The target is a LysR family transcriptional regulator from Bacillales, possibly just one domain of it.

Target sequence: MEIKWLKTFIIAASYENFRQASEDLFLTQPAVSKHIQRLQQELGAELFKKKGKHIALTEAGRFFLPHAQKMVRAYEEGVGNFKLWKQGYNRKLTISES

Starting binder sequence: GPLSREEVRRLFLERLPIASDREDAISFLEVLAREFERLGDPEMTAQARRLKKDPSARKIIRWYEEHEETFVRMFNRRRERMERERRARQ

Every structure here is computed, and every statement about binding is inferred from those predictions, with nothing measured.

## Mutant 1: V31L

Problem: The starting binder is our template, the best design so far. Its V31, in helix 2, packs against target F26 and L27. Does V31L favour or disfavour binding?

Solution: It strongly disfavours predicted binding. The mutant has no reliable pose, so we can only infer that this spot suits valine's compact shape better than leucine's longer reach.

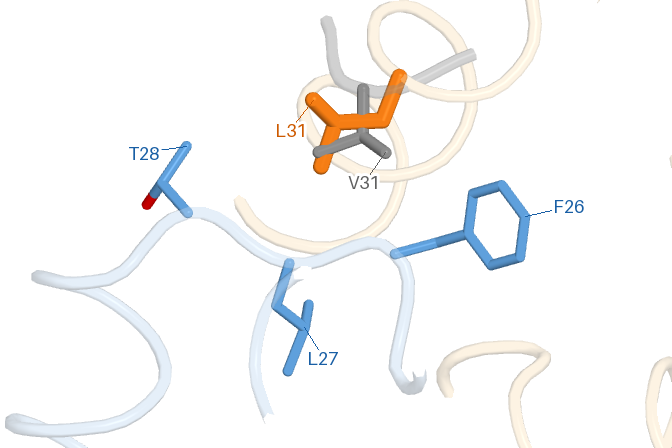
V31L beside target F26, L27 and T28, with the old side chain gray, the new one orange and target residues blue. Dashes in these pictures mark polar contacts in a single prediction; the description keeps to bonds found in a majority of the models.

## Mutant 2: D24S

Problem: Binder D24, in helix 2, forms a salt bridge with target K4, and both hydrogen-bonds to and rests against target H35. How does D24S alter the interaction?

Solution: The predicted interaction is diminished. Serine keeps the hydrogen bond but has no charge to offer the lysine, which probably explains the loss.

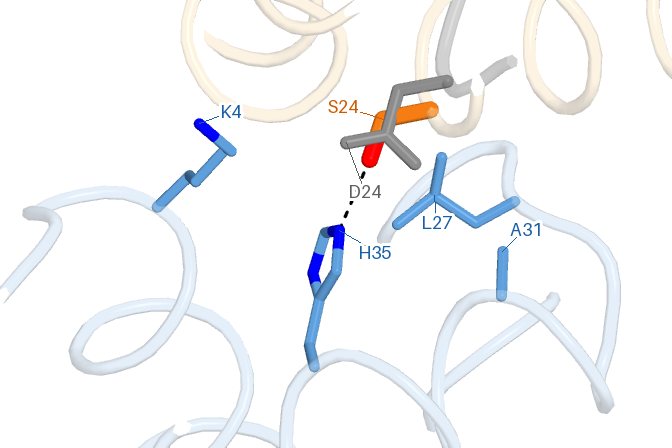
D24S with target K4, L27, A31 and H35.

## Mutant 3: D24L and F28L

Problem: Binder D24 holds target K4 and H35, while binder F28, on the same helix, lies against target F26. A colleague expects D24L with F28L to bind more poorly than the template. Do you agree?

Solution: The prediction agrees, by a wide margin, and yields no dependable pose. Losing both a charge pair and an aromatic contact is a plausible cause, though we cannot separate the two.

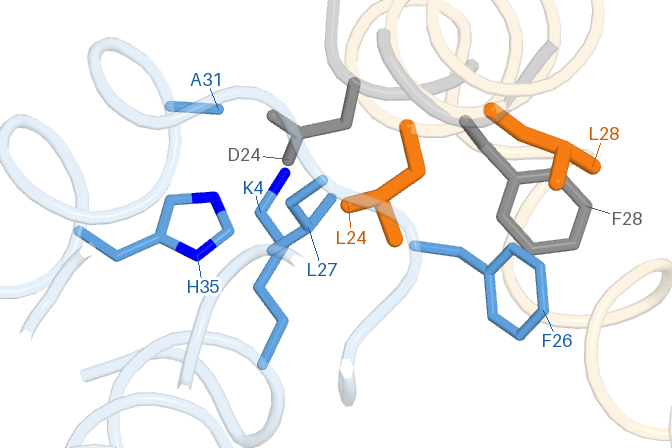
D24L and F28L with target K4, F26, L27, A31 and H35.

## Mutant 4: F28Y

Problem: Consider binder F28 alone, with its ring against target F26. After F28Y, does binding go down?

Solution: Yes, predicted binding goes down. Tyrosine still meets target F26, so the contacts offer no explanation. Perhaps its hydroxyl is costly to bury.

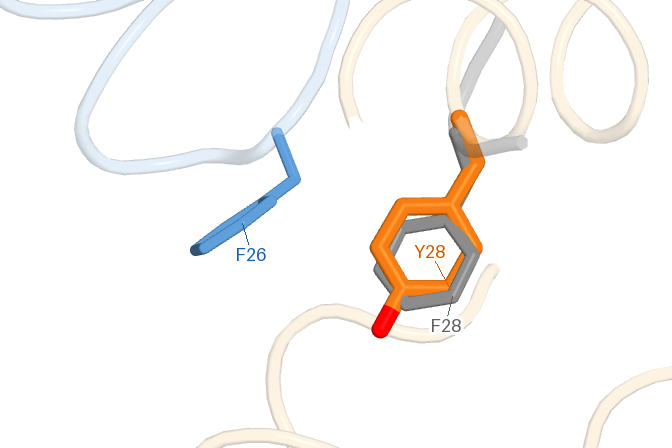
F28Y beside target F26.

## Mutant 5: M82L

Problem: Binder M82, in helix 4, leans on target E23. Is M82L favourable or unfavourable?

Solution: It favours predicted binding, and this mutant becomes the template. Leucine keeps the contact, and binder R86 gains a salt bridge to target E23. Leucine is less flexible than methionine and may seat the helix more steadily.

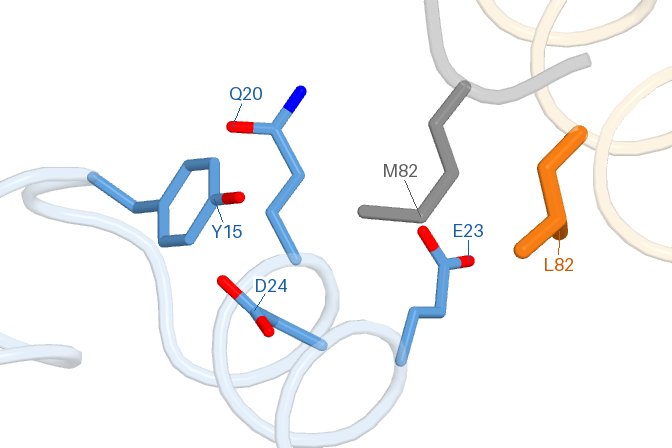
M82L with target Y15, Q20, E23 and D24.

## Mutant 6: L11R and L82A

Problem: Binder L11, in helix 1, grazes target F26, and binder L82 packs against target E23. What do L11R and L82A together do to the interaction?

Solution: The modelled interaction is greatly diminished. Neither new residue keeps a steady hold on the target, and the bridge from binder R86 disappears. Alanine may be too short, or arginine may disturb the nonpolar surroundings of target F26.

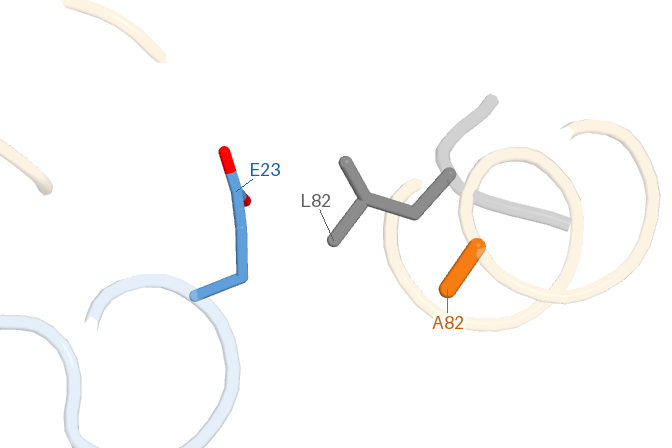
L82A beside target E23.

## Mutant 7: I18Y and D21I

Problem: In the binder's first loop, I18 rests on target K7 and D21 pairs with target K4. Is it true that I18Y with D21I binds more poorly than the template?

Solution: Yes, according to the prediction. The tyrosine packs against target K4, while the isoleucine only brushes target E2 and K4. Binder D24 also loses its bridge, suggesting that packing poorly replaces the acids around this lysine.

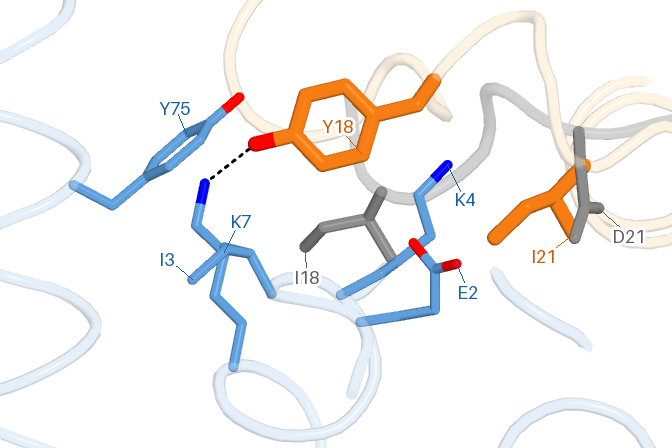
I18Y and D21I with target E2, I3, K4, K7 and Y75, the old binder laid onto the new pose.

## Mutant 8: R86Q

Problem: Binder R86, in helix 4, makes a salt bridge with target E23. Does binding fall after R86Q?

Solution: Yes, it is predicted to fall. Glutamine hydrogen-bonds to target Q20 instead, apparently too little compensation for a charge pair on this acidic surface.

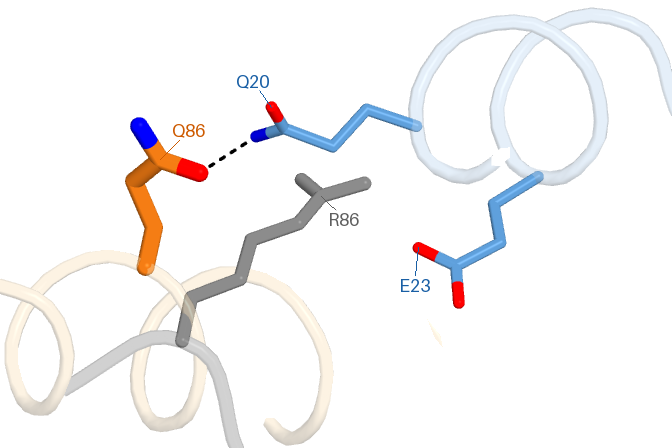
R86Q with target Q20 and E23.

## Mutant 9: V31A and R78H

Problem: Binder V31 touches target F26 and L27. Binder R78, in helix 4, hydrogen-bonds to the backbone of target E23 and packs against target F26. Do V31A and R78H together favour binding?

Solution: They strongly disfavour predicted binding. The pose shifts, and binder R81 replaces R86 as the partner of target E23. Histidine preserves the arginine's contacts, whereas alanine loses target L27. That makes underfilling at position 31 a suspect, though neither substitution is isolated.

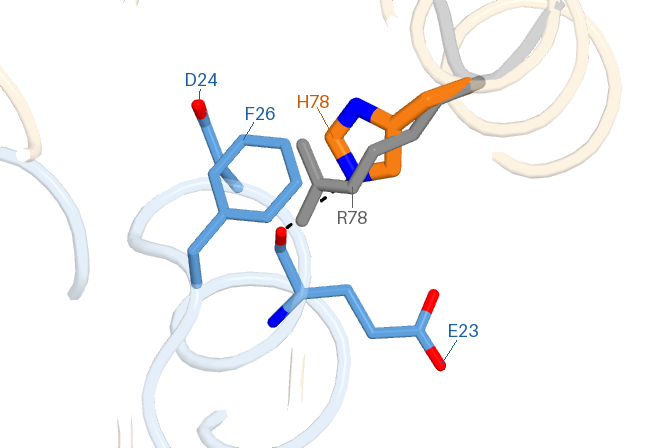
R78H with target E23, D24 and F26, the old binder laid onto the new pose.

## Mutant 10: A19Q and R78I

Problem: Binder A19, in the loop, just reaches target L27, and binder R78 meets target F26 and the backbone of target E23. How does A19Q with R78I change the interaction?

Solution: The computed interaction is diminished, and the pose moves. Glutamine finds no steady partner. Isoleucine retains target F26, but its side chain cannot hydrogen-bond, and binder L82 also slips off target E23. A polar group at position 78 may help anchor the helix.

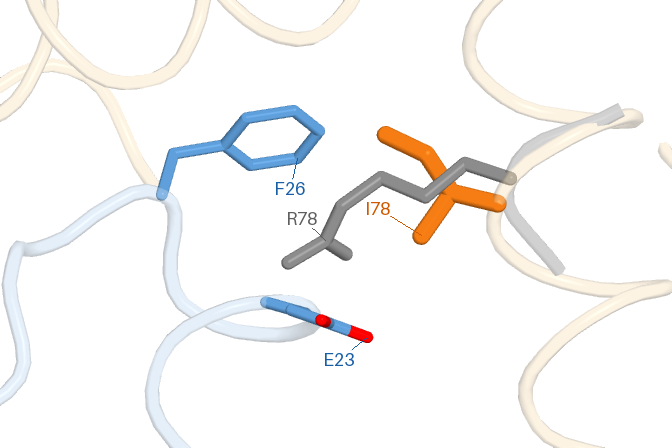
R78I with target E23 and F26, the old binder laid onto the new pose.

## Mutant 11: L11M and I18E

Problem: Binder L11 skims target F26, and binder I18 lies against target K7. Would you back a claim that L11M with I18E binds more poorly?

Solution: No, predicted binding is comparable, and the template stays. Methionine makes no lasting contact and glutamate only grazes target Y75, suggesting that the old contacts contribute little.

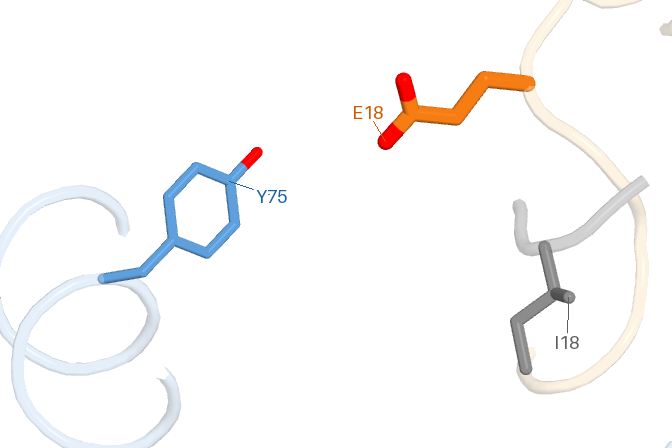
I18E near target Y75, the old binder laid onto the new pose.

## Mutant 12: S27V

Problem: Binder S27, in helix 2, hydrogen-bonds to target T28, including its backbone. Does S27V lower binding?

Solution: Yes, predicted binding drops. Valine packs against target L27 and T28 but lacks a hydroxyl, probably leaving the threonine's polar groups without a partner.

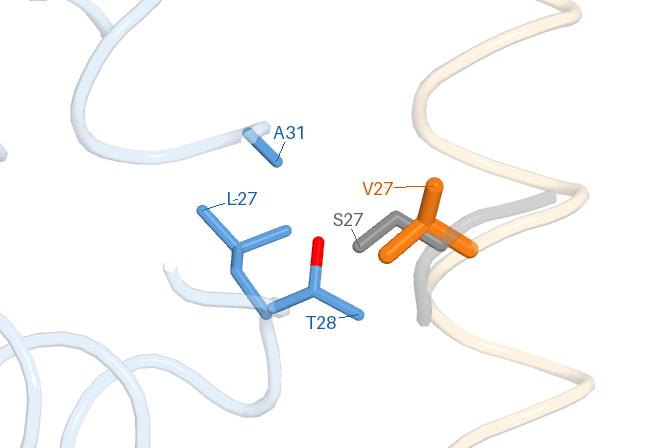
S27V with target L27, T28 and A31.

## Mutant 13: R15T and R78N

Problem: Binder R15, in helix 1, bridges to target D24, hydrogen-bonds to its backbone and lies along target D24, L25 and F26. Binder R78 contacts target E23 and F26. Does R15T with R78N help or hinder?

Solution: It greatly hinders predicted binding. Asparagine keeps the contacts of position 78, although binder R81 again replaces R86 at target E23. Threonine scarcely reaches target L25, so losing the length and charge of R15 is the likelier cause.

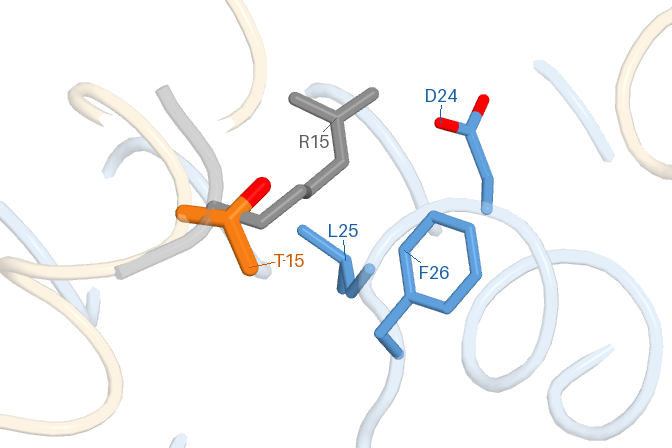
R15T with target D24, L25 and F26.

## Mutant 14: M44K and R78N

Problem: Binder M44, in helix 3, has no steady target contact, while binder R78 meets target F26 and the backbone of target E23. How does M44K with R78N alter the interaction?

Solution: The predicted interaction is enhanced, and both substitutions join M82L in the template. Lysine stays off the target, and asparagine keeps the arginine's contacts. The pose shifts, bringing binder D24 against target L27 and binder E30 against target T28, while binder R86 gives up its bridge.

The shorter side chain may permit a better fit, or lysine may act through the binder's fold, so neither earns sole credit. The result does reinforce our suspicion of R15T in the previous mutant.

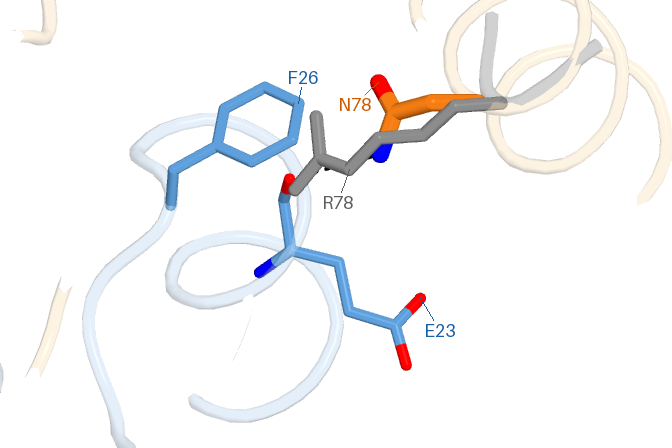
R78N with target E23 and F26, the old binder laid onto the new pose.

## Mutant 15: S20N and L39H

Problem: Neither binder S20, in the loop, nor binder L39, in helix 2, steadily touches the target. Is a colleague justified in expecting poorer binding from S20N with L39H?

Solution: Yes, predicted binding is far poorer. The new residues also stay off the target, so contacts do not explain it. The loop's shape or the binder's internal packing may suffer.

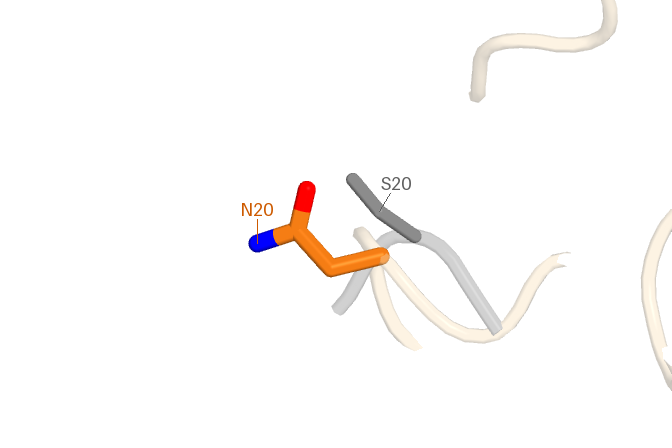
S20N, with no target residue close enough to draw.

## Mutant 16: R89Q

Problem: Binder R89, at the end of helix 4, has no steady partner in this template. Does binding decline after R89Q?

Solution: No, predicted binding stays about level, and we keep the template. Glutamine merely brushes target Q20, so this position seems peripheral.

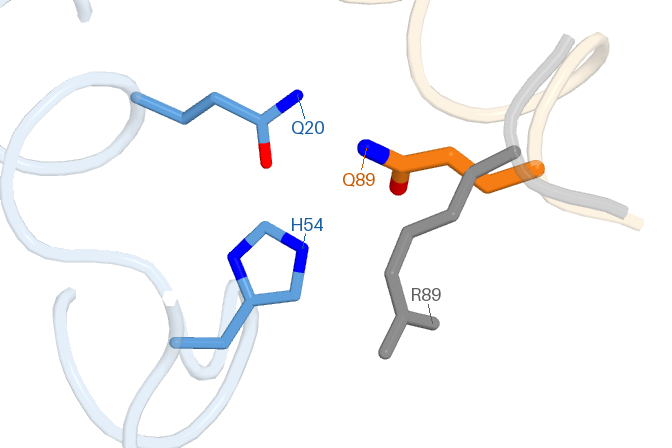
R89Q with target Q20 and H54.

## Mutant 17: E35A

Problem: Binder E35, in helix 2, packs against target F26. Does E35A work for or against binding?

Solution: It works against predicted binding. Alanine hardly reaches the ring, and binder R38 loses its salt bridge with target E23. Glutamate probably covers the ring with its methylene groups and may also position that arginine.

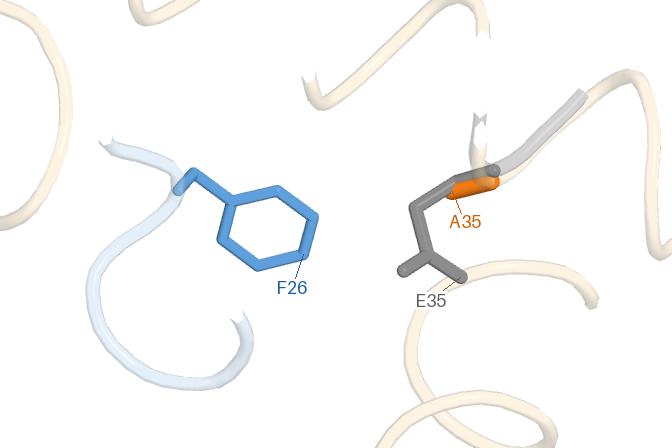
E35A beside target F26.

## Mutant 18: S27Q and V31F

Problem: Binder S27 hydrogen-bonds to target T28, and binder V31 sits against target F26, L27 and T28. What becomes of the interaction with S27Q and V31F?

Solution: The modelled interaction is greatly diminished. Glutamine still hydrogen-bonds to target T28 but misses its backbone, and phenylalanine packs against target E23, F26 and L27. Binder E23 loses its bridge to target K34. Together, the bulkier residues plausibly push helix 2 out of its seat.

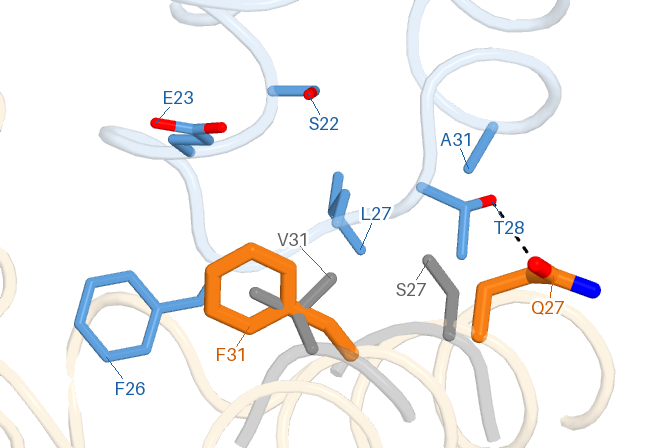
S27Q and V31F with target S22, E23, F26, L27, T28 and A31.

## Mutant 19: E6A

Problem: Binder E6, in helix 1, makes no steady target contact. Is it true that the E6A mutant binds more poorly?

Solution: No, predicted binding is comparable, and the template is retained. Alanine also stays clear of the target and presumably suits the helix.

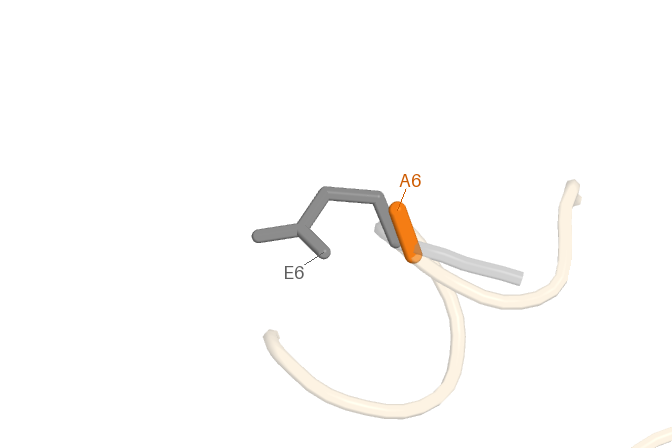
E6A, with no target residue near enough to show.

## What the target wants

The best design is mutant 14, carrying M44K, R78N and M82L. It has a confidently modelled interface and is predicted to bind far better than the starting binder.

Final sequence: GPLSREEVRRLFLERLPIASDREDAISFLEVLAREFERLGDPEKTAQARRLKKDPSARKIIRWYEEHEETFVRMFNRNRERLERERRARQ

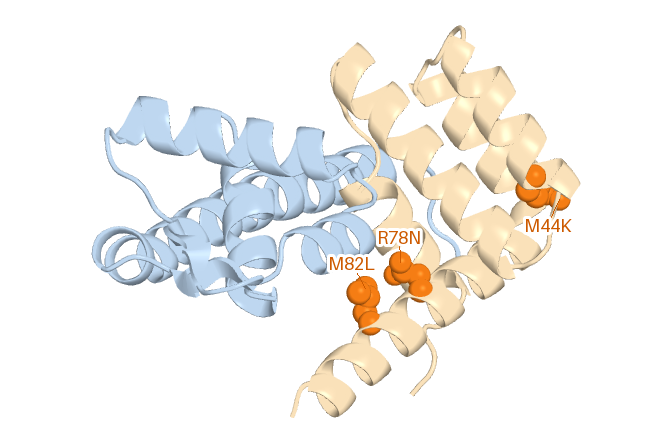
The final complex, with the target pale blue, the binder pale orange and side chains that differ from the start as orange spheres.

The predictions favour enclosing the loop around target F26 with binder F28, V31, L32, E35, M74 and F75. Position 31 does best as valine, position 28 as phenylalanine, and position 35 with more reach than alanine. They also favour small hydrogen-bonding side chains nearby: binder S27 for target T28, and binder N78, selected together with K44, for the backbone of target E23. Leucine at binder position 82 supplies packing against target Y15, Q20, E23 and D24.

Around this centre, the models favour complementary charges. Binder D21 and D24 meet target K4, and binder E23 meets target K34. Binder R15 and R79 pair with target D24, and binder R38 and R81 with target E23.

The predictions argue against adding bulk at binder positions 27 and 31, and against trading salt bridges or hydrogen bonds for nonpolar contact. Binder positions 6 and 89 tolerate the substitutions tried, but the pair at 20 and 39 shows that residues off the interface can still matter.